The binder covered a loop-rich patch of serine O-acetyltransferase from Bacillota, where acidic side chains, lysines and small polar residues lay close together. It was an antibody Fv, with a heavy and a light variable domain.

Target sequence: MGFSISENSFGPGLSIAHYGSIIVNSNVKVGKNCRIHSGVNIGADKNANDVPSIGNNVYIGPGAKIFGNIEIGDNTKIGANAVVNKSFEGGGTLIGIPAKPISSK

Starting design: VH: EVQLVESGGGLIQPGGSLRLSCAASGLNIRRATMSWVRQAPGKGLEWVSVIAALGKTHYADSVKGRFTISRDNSKNTLYLQMNSLRAEDTAVYYCARMPNNDPSWGQGTLVTVSS VL: DIQMTQSPSSLSASVGDRVTITCQASQDVLNELNWYQQKPGKAPKLLIYDVHHLQTGVPSRFSGSGSGTDFTFTISSLQPEDIATYYCQQDYLDGWTFGQGTRLEIK

The two are predicted to dock like this:
Amino acid sequence: MGFSISENSFGPGLSIAHYGSIIVNSNVKVGKNCRIHSGVNIGADKNANDVPSIGNNVYIGPGAKIFGNIEIGDNTKIGANAVVNKSFEGGGTLIGIPAKPISSK
Amino acid sequence: EVQLVESGGGLIQPGGSLRLSCAASGLNIRRATMSWVRQAPGKGLEWVSVIAALGKTHYADSVKGRFTISRDNSKNTLYLQMNSLRAEDTAVYYCARMPNNDPSWGQGTLVTVSS
Amino acid sequence: DIQMTQSPSSLSASVGDRVTITCQASQDVLNELNWYQQKPGKAPKLLIYDVHHLQTGVPSRFSGSGSGTDFTFTISSLQPEDIATYYCQQDYLDGWTFGQGTRLEIK
């Protein structure tokens, strides 16, 4: 069992696409209707309380890393193996290391 | 196109308070990540504060505890409440939308803190 | 806060010269390093993002390089319209710290 997540971190409607290693710091807050794949790590940058907040309807692809005291807006798609290290407005797709939007609203 | 227009600058005495406004068009400020950046006369750019899409705020150490960033979604307007102003807060204050790869900046509003 | 140390603080060069400006970050910024141009009385203009990517409409004489903590901005052949102050800027996490700027003048 490779899960390290708290149900208090997630809003209703969480979908886990495949069982595997998923690590989410317990201070992280994630909104409703999110989908998370294996290999995802969501955690602190420097301090235990400097953790991401993630909005509603966010797709988090396999192997993505999301860290720091940042926010990910609603309806964001995070591509496989993306490293998200700053806040992003919702409604786009983020890919790469460091993650960048491939479209904007 | 995104347009940002700052207002509310002026002359204020040390210890005073002032609220800056940044009216936005071409974007919905409700979910935008917005920043204030200032530039003292003849000096470089200094980041001041950010409000992120879900409402988290961050401040430069130089203004923590004195400045508050906020927004009013009904007016599509960003604010910077500046309290306990000091002479070193004298600057042109820009509002900016955090990018994407193409940030948007306003034209700035001048704040002068002087006796 | 991440500190950005930019060098030189000012420089003079002739039209056609190669101009180089350096920037050092106090920690690794994961290549979240941008270069801005600012002309007097104007808001800053983004030229280069993520170390070496030219913003749309920016002439190819502008380039950037570097990694980790050490970054370089280059104008391969200086033009009269390039008179401005140039800033490096990091946007790793949600703080935008800037270098102190390099004022560029034409001899």
């Amino acid at each position: 069992m490779g899960f390290s997540i708290s149900e208090n971190s997630f809003g209703p409607g969480l979908s886990i696409a495949h069982y595997g290693s998923i690590i989410v710091n317990s201070n992280v807050k994630v909104g409703k209707n999110c989908r998370i794949h294996s290999g995802v790590n969501i955690g602190a940058d420097k301090n235990a309380n400097d953790v991401p907040s993630i909005g509603n309807n966010v797709y988090i692809g396999p192997g993505a890393k999301i860290f720091g005291n940042i926010e990910i807006g609603d309806n964001t798609k995070i591509g496989a193996n993306a490293v998200v290290n700053k806040s992003f407005e919702g409604g786009g797709t983020l890919i790469g290391i460091p993650a960048k939007p491939i479209s904007s609203k | 196109e995104v347009q940002l227009v700052e207002s509310g600058g002026g002359l204020i005495q040390p210890g005073g308070s002032l609220r800056l406004s940044c009216a936005a068009s071409g974007l919905n400020i409700r979910r935008a990540t917005m920043s204030w950046v200032r530039q003292a006369p003849g000096k470089g750019l200094e980041w001041v504060s950010v409000i992120a899409a879900l409402g988290k705020t961050h401040y430069a150490d130089s203004v923590k505890g004195r400045f508050t960033i906020s927004r009013d979604n009904s007016k599509n307007t960003l604010y910077l409440q500046m309290n306990s102003l000091r002479a070193e807060d004298t600057a042109v204050y820009y509002c900016a939308r955090m990018p994407n790869n193409d940030p948007s900046w306003g034209q700035g509003t001048l704040v002068t803190v002087s006796s | 806060d991440i500190q950005m140390t930019q060098s030189p603080s000012s420089l003079s060069a002739s039209v056609g010269d190669r101009v180089t400006i350096t920037c050092q970050a106090s920690q690794d910024v994961l290549n979240e390093l941008n270069w801005y141009q600012q002309k007097p009385g104007k808001a800053p203009k983004l030229l280069i993002y993520d170390v070496h990517h030219l913003q749309t409409g920016v002439p190819s004489r502008f380039s950037g390089s570097g990694s980790g903590t050490d970054f370089t901005f280059t104008i391969s052949s200086l033009q009269p319209e390039d008179i401005a102050t140039y800033y490096c800027q990091q946007d790793y996490l949600d703080g935008w710290t800037f270098g102190q700027g390099t004022r560029l003048e034409i001899k």

Numbering runs sequentially along each chain, without an antibody numbering scheme. Binder residues are marked heavy or light, and all others are the target's. Every structure here was predicted, and every outcome was computed from the modelled interface rather than measured. A script chose the edits, applying each set to the working design, the best one so far.

## Variant 1

The first variant combined heavy L54→Y, heavy K56→D and light Y92→K. In CDR-H2, heavy L54 had rested against S53 and E71, while heavy K56 hydrogen-bonded to S53, N69 and the V51 backbone. Both also bonded to E71 through their backbones. Light Y92 had leaned on F67 and N85.

The trio came out far behind in the prediction and was dropped. It could not be placed reliably on the target. An aspartate beside acidic E71 was a plausible culprit, but no edit was isolated.

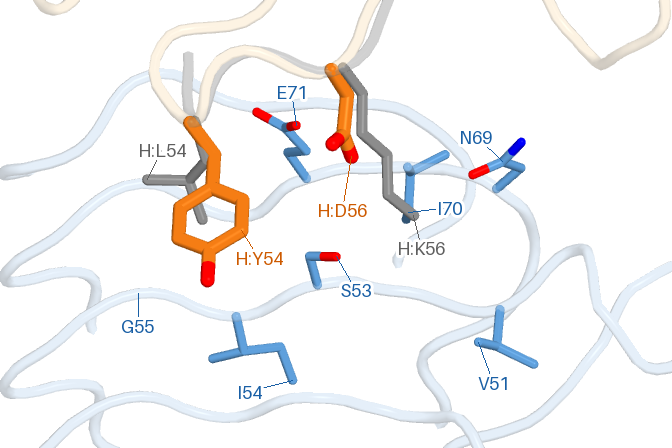
Heavy L54→Y and heavy K56→D near S53, N69 and E71, overlaid on the earlier pose, with old side chains gray, new ones orange and target residues blue. These views use one predicted model apiece and draw its polar contacts as dashes; the discussion ignores those that don't recur across predictions.

## Variant 2

Light D94→N removed a charge from CDR-L3, where the aspartate had hydrogen-bonded to the side chain and backbone of S87.

This was computed to be unfavorable, so the starting design stayed. No dependable pose emerged. Asparagine is a weaker hydrogen-bond acceptor than aspartate, which may have mattered while this position faced S87.

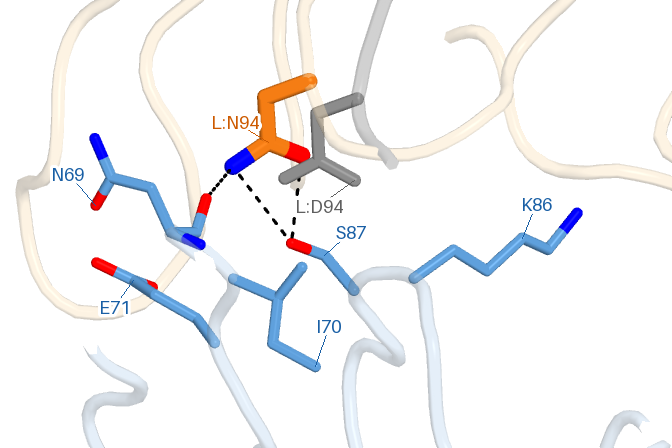
Light D94→N with N69, K86 and S87.

## Variant 3

Heavy K56→R came with heavy R97→Y and light L93→Y. Heavy K56 had held its hydrogen bonds around S53 and N69, heavy R97 had formed a salt bridge with E89, and light L93 had only grazed residues including F67 and N85.

The set was computed to be strongly unfavorable and was discarded. Its placement was uncertain. Tyrosine could not replace the charge pairing with E89, though either other edit might have contributed.

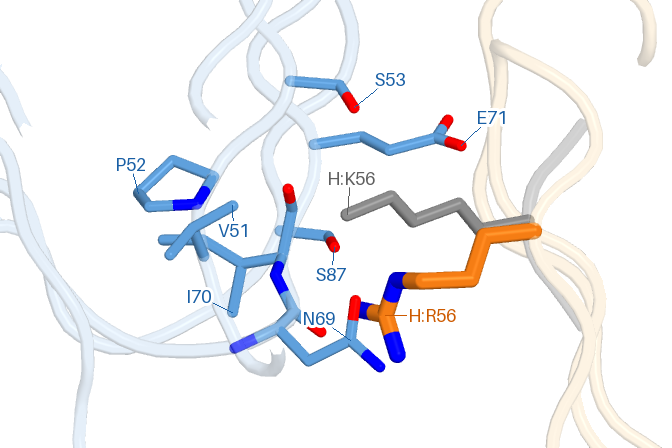
Heavy K56→R near V51, S53, N69 and E71, overlaid on the earlier pose.

## Variant 4

Heavy K56→R returned, now with heavy A52→L and light Y92→Q. Heavy A52 had touched E71, heavy K56 had bonded to V51, S53, N69 and E71, and light Y92 had lain against F67 and N85.

This combination came out ahead in the prediction and became the working design. Heavy L52 reached S87 as well as E71, and heavy R56 kept the lysine's hydrogen bonds while settling against N69. Light Q92 merely brushed N85, which light L93 now contacted, and light E32 lost its N85 hydrogen bond and P98 contact. Closer packing by CDR-H2 may have outweighed those losses, but the credit could not be divided.

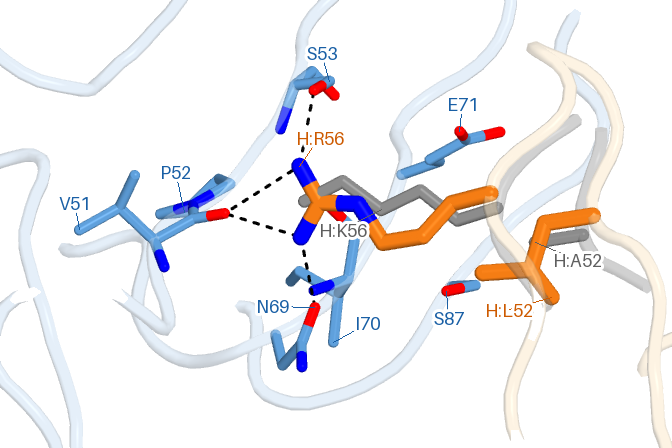
Heavy K56→R and heavy A52→L with S53, N69, E71 and S87.

## Variant 5

The edits were heavy G55→Q, light L30→W and light D50→I. The backbone of heavy G55 had hydrogen-bonded to E71, light L30 had skimmed N85 and P98, and light D50 had made a salt bridge with K100.

In the prediction the variant fell far behind, and none of it was kept. With no trustworthy pose, several causes remained possible: a strained turn without glycine, a crowded tryptophan or the lost charge pair.

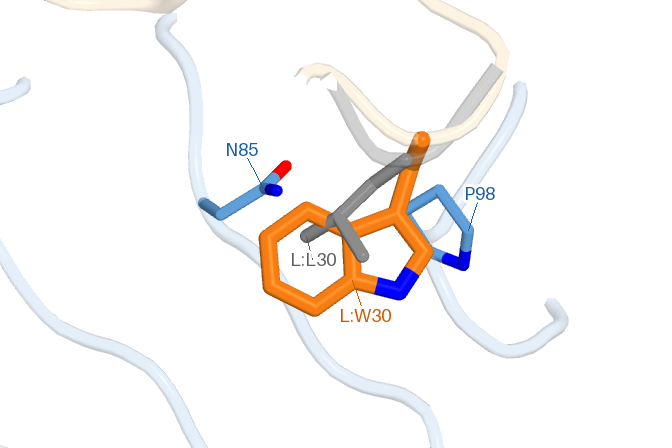
Light L30→W near N85 and P98, overlaid on the earlier pose.

## Variant 6

Heavy P99→Q replaced a CDR-H3 proline that had made no lasting contact with the target.

The computed result was essentially level, and the edit was not adopted. The glutamine reached E89, but a flexible side chain touching an already engaged residue apparently added little.

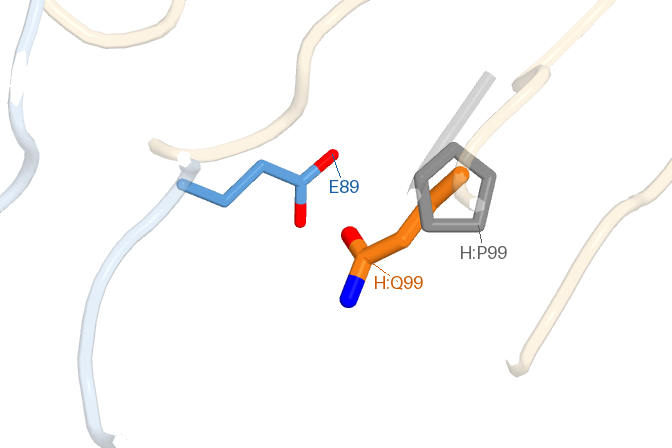
Heavy P99→Q beside E89.

## Variant 7

Light L30→W was tried alone, at the CDR-L1 leucine that had skimmed N85 and P98.

It was computed to be strongly unfavorable and was rejected. Again the pose was unresolved, perhaps because the large ring did not fit. This edit could have accounted for variant 5 by itself, leaving its two companions there unjudged.

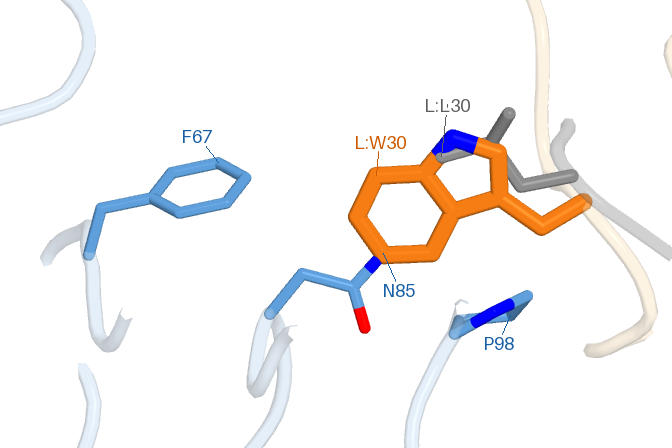
Light L30→W near F67, N85 and P98, overlaid on the earlier pose.

## Variant 8

Heavy A53→N enlarged a residue that had sat against E89 and hydrogen-bonded to E71 through its backbone.

The variant came out far behind in the prediction, so alanine remained. No convincing complex formed in the model. The space between the two glutamates probably suited a methyl group better than a larger amide.

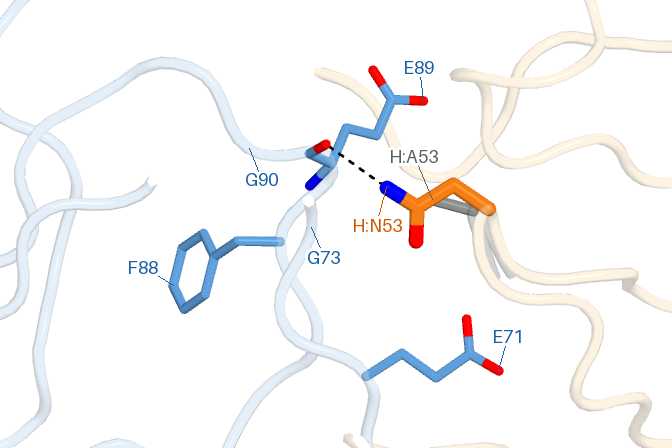
Heavy A53→N with E71, G73, F88 and E89.

## Variant 9

Heavy T33→I altered CDR-H1, where the threonine had touched E89 and made a backbone hydrogen bond to it.

The edit was computed to be strongly favorable and entered the working design. Isoleucine preserved both interactions and extended across S87 and F88. It shares threonine's branched shape but is larger and nonpolar, so it probably buried this surface more fully. The gain came despite losing a salt bridge from heavy R31 to D74 and the bond from heavy A53 to E71.

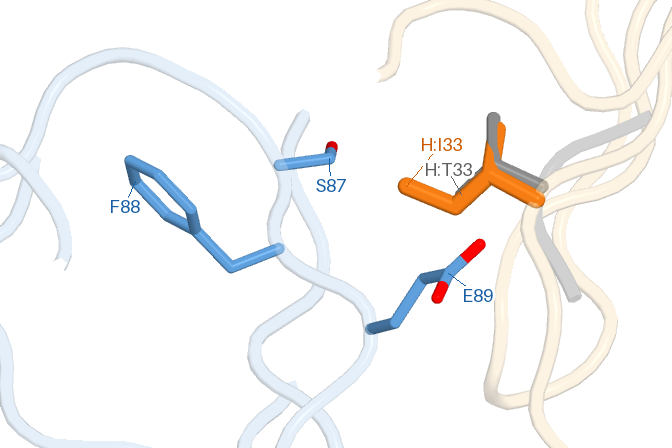
Heavy T33→I with S87, F88 and E89.

## Variant 10

Heavy R56→Y replaced an arginine that had bonded to V51, S53 and N69 and by now also formed a salt bridge with E71.

The prediction put this variant far behind, and arginine stayed. Tyrosine lay against S53 and E71 without those polar bonds. Heavy L54 lost S53 and I54, and heavy G55 lost its bond to E71. Heavy A53 regained its E71 bond and light L93 reached D45, but the long, positive hydrogen-bond donor seemed to matter more.

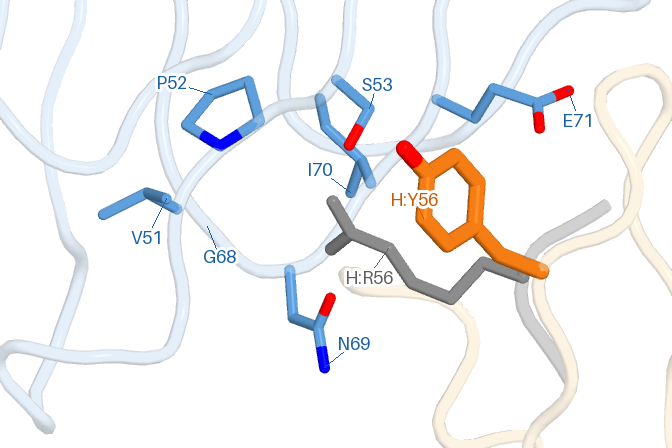
Heavy R56→Y with V51, S53, N69 and E71.

## Variant 11

Heavy P99→Q was joined by heavy P103→D and light N31→D. Neither proline had engaged the target consistently, and light N31 had just brushed K100.

The set came out about even in the prediction and was left aside. Light D31 formed a salt bridge with K100, heavy Q99 touched E89, and heavy D103 found no partner. Heavy H58 and light E32 gained hydrogen bonds to N69 and N85, respectively. K100 already had acidic partners, so another may have been redundant.

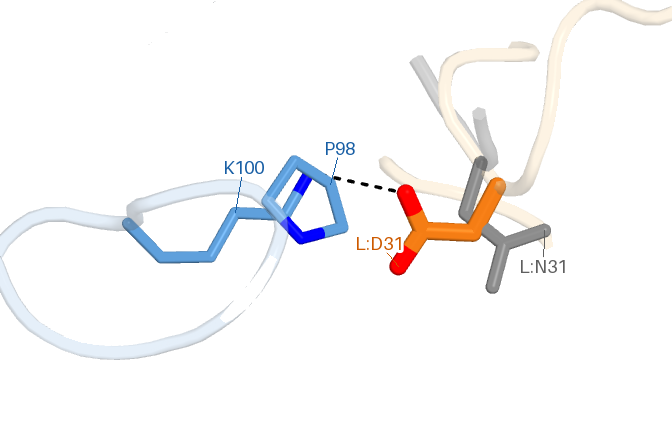
Light N31→D with P98 and K100.

## Variant 12

This variant combined heavy P99→Q, light H53→T and light D94→N. The first two positions had lacked stable contacts, and light D94 by this stage only grazed N69.

No real difference was computed, and the working design stood. Light N94 rested on N69 and hydrogen-bonded to its backbone, heavy Q99 met E89, and light T53 stayed clear. Unlike in variant 2, the aspartate had no S87 bonds to lose, which may explain why its replacement was tolerated.

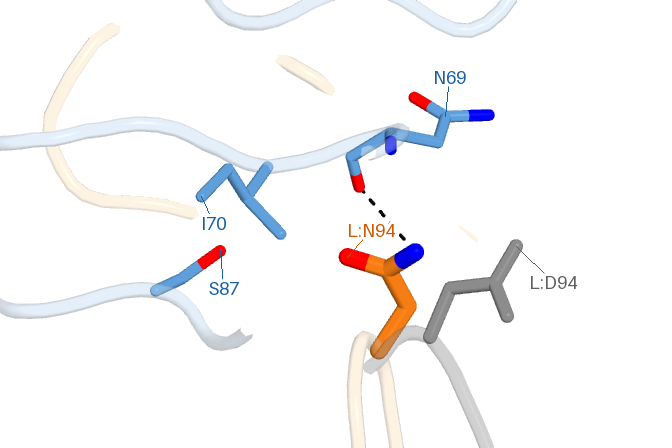
Light D94→N with N69, I70 and S87.

## Variant 13

Heavy D102→S removed a CDR-H3 charge that had no regular partner on the target.

The prediction was effectively unchanged, so the edit was not retained. Serine also stayed unengaged, although light L93 picked up I70. The position apparently lay outside the useful interface.

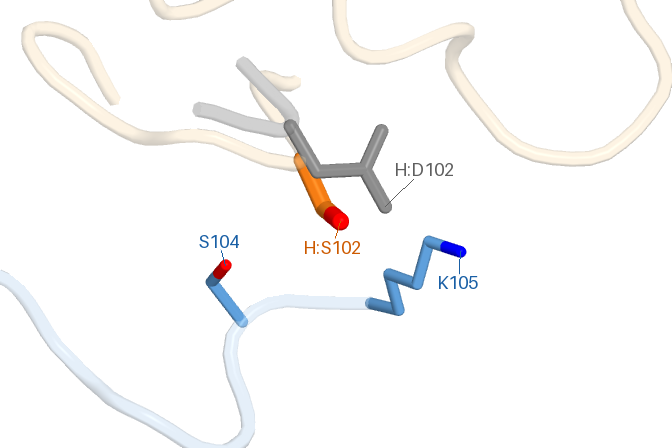
Heavy D102→S with S104 and K105.

## Variant 14

Heavy R56→T put a short polar residue in place of the arginine that had linked V51, S53, N69 and E71.

By a wide margin, this was computed to be unfavorable, and it was discarded. Threonine hydrogen-bonded to E71 but reached none of the others. Heavy L54 and heavy G55 lost the same contacts as in variant 10, while light E32 gained P98. A hydroxyl apparently could not supply the reach and charge that steadied this loop.

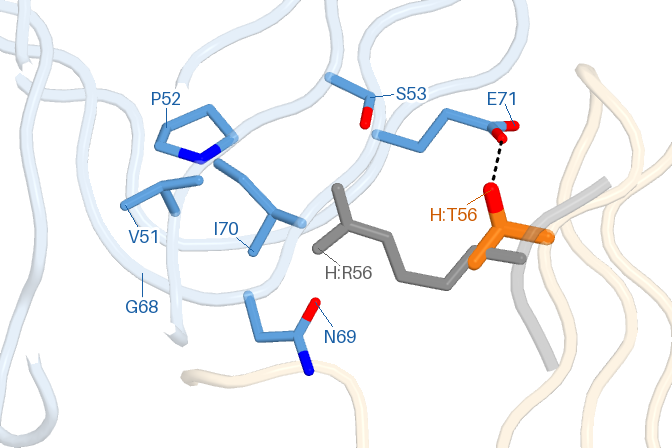
Heavy R56→T with V51, S53, N69 and E71.

## Variant 15

Heavy L52→P accompanied light N31→F and light D50→Q. Heavy L52 had contacted E71 and S87, light N31 had brushed K100, and light D50 had paired with that lysine's charge.

These edits came out far behind in the prediction and were dropped. No reliable arrangement was found. Proline may have distorted CDR-H2, or the K100 site may have suffered from added bulk and lost charge.

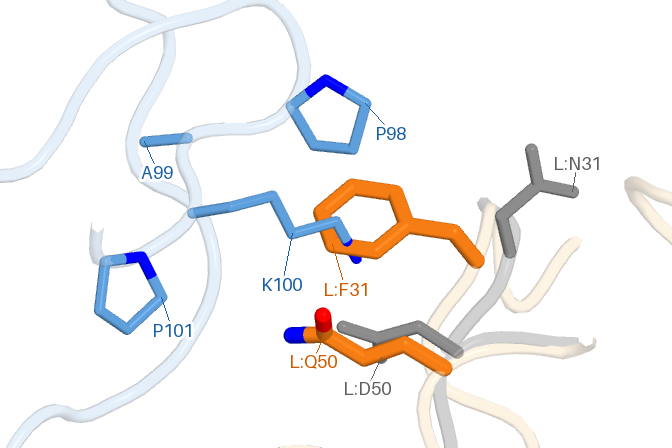
Light D50→Q and light N31→F near P98 and K100, overlaid on the earlier pose.

## What the predictions favored

The best design was variant 9, carrying heavy T33→I, heavy A52→L, heavy K56→R and light Y92→Q. It came out far ahead of the start in the prediction, with a moderately confident interface.

Final design: VH: EVQLVESGGGLIQPGGSLRLSCAASGLNIRRAIMSWVRQAPGKGLEWVSVILALGRTHYADSVKGRFTISRDNSKNTLYLQMNSLRAEDTAVYYCARMPNNDPSWGQGTLVTVSS VL: DIQMTQSPSSLSASVGDRVTITCQASQDVLNELNWYQQKPGKAPKLLIYDVHHLQTGVPSRFSGSGSGTDFTFTISSLQPEDIATYYCQQDQLDGWTFGQGTRLEIK

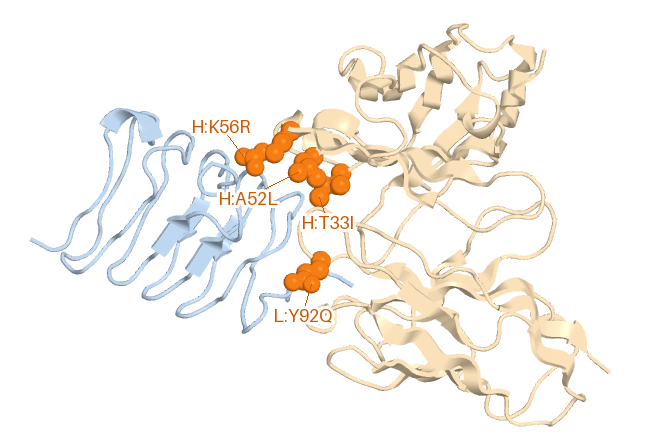
The final complex, with the target pale blue, the binder pale orange and side chains differing from the start as orange spheres.

The predictions favored a long, positive side chain at heavy 56, spanning V51, S53, N69 and E71, with the neighboring CDR-H2 backbone also bonding to E71. They favored nonpolar cover over S87 to E89, most clearly isoleucine at heavy 33. Leucine at heavy 52 helped cover S87, though it was never tested alone.

Complementary charges completed the modelled interface: heavy R97 faced E89, light E32 and light D91 faced K86, and light E32 and light D50 faced K100. Keeping them looked prudent, although heavy R97 and light D50 were replaced only alongside other edits, and the other two never. Extra contacts from heavy 99 or light 31 brought no computed benefit. The clearest things to avoid were tyrosine or threonine at heavy 56, asparagine in place of the small heavy A53, and tryptophan at light 30.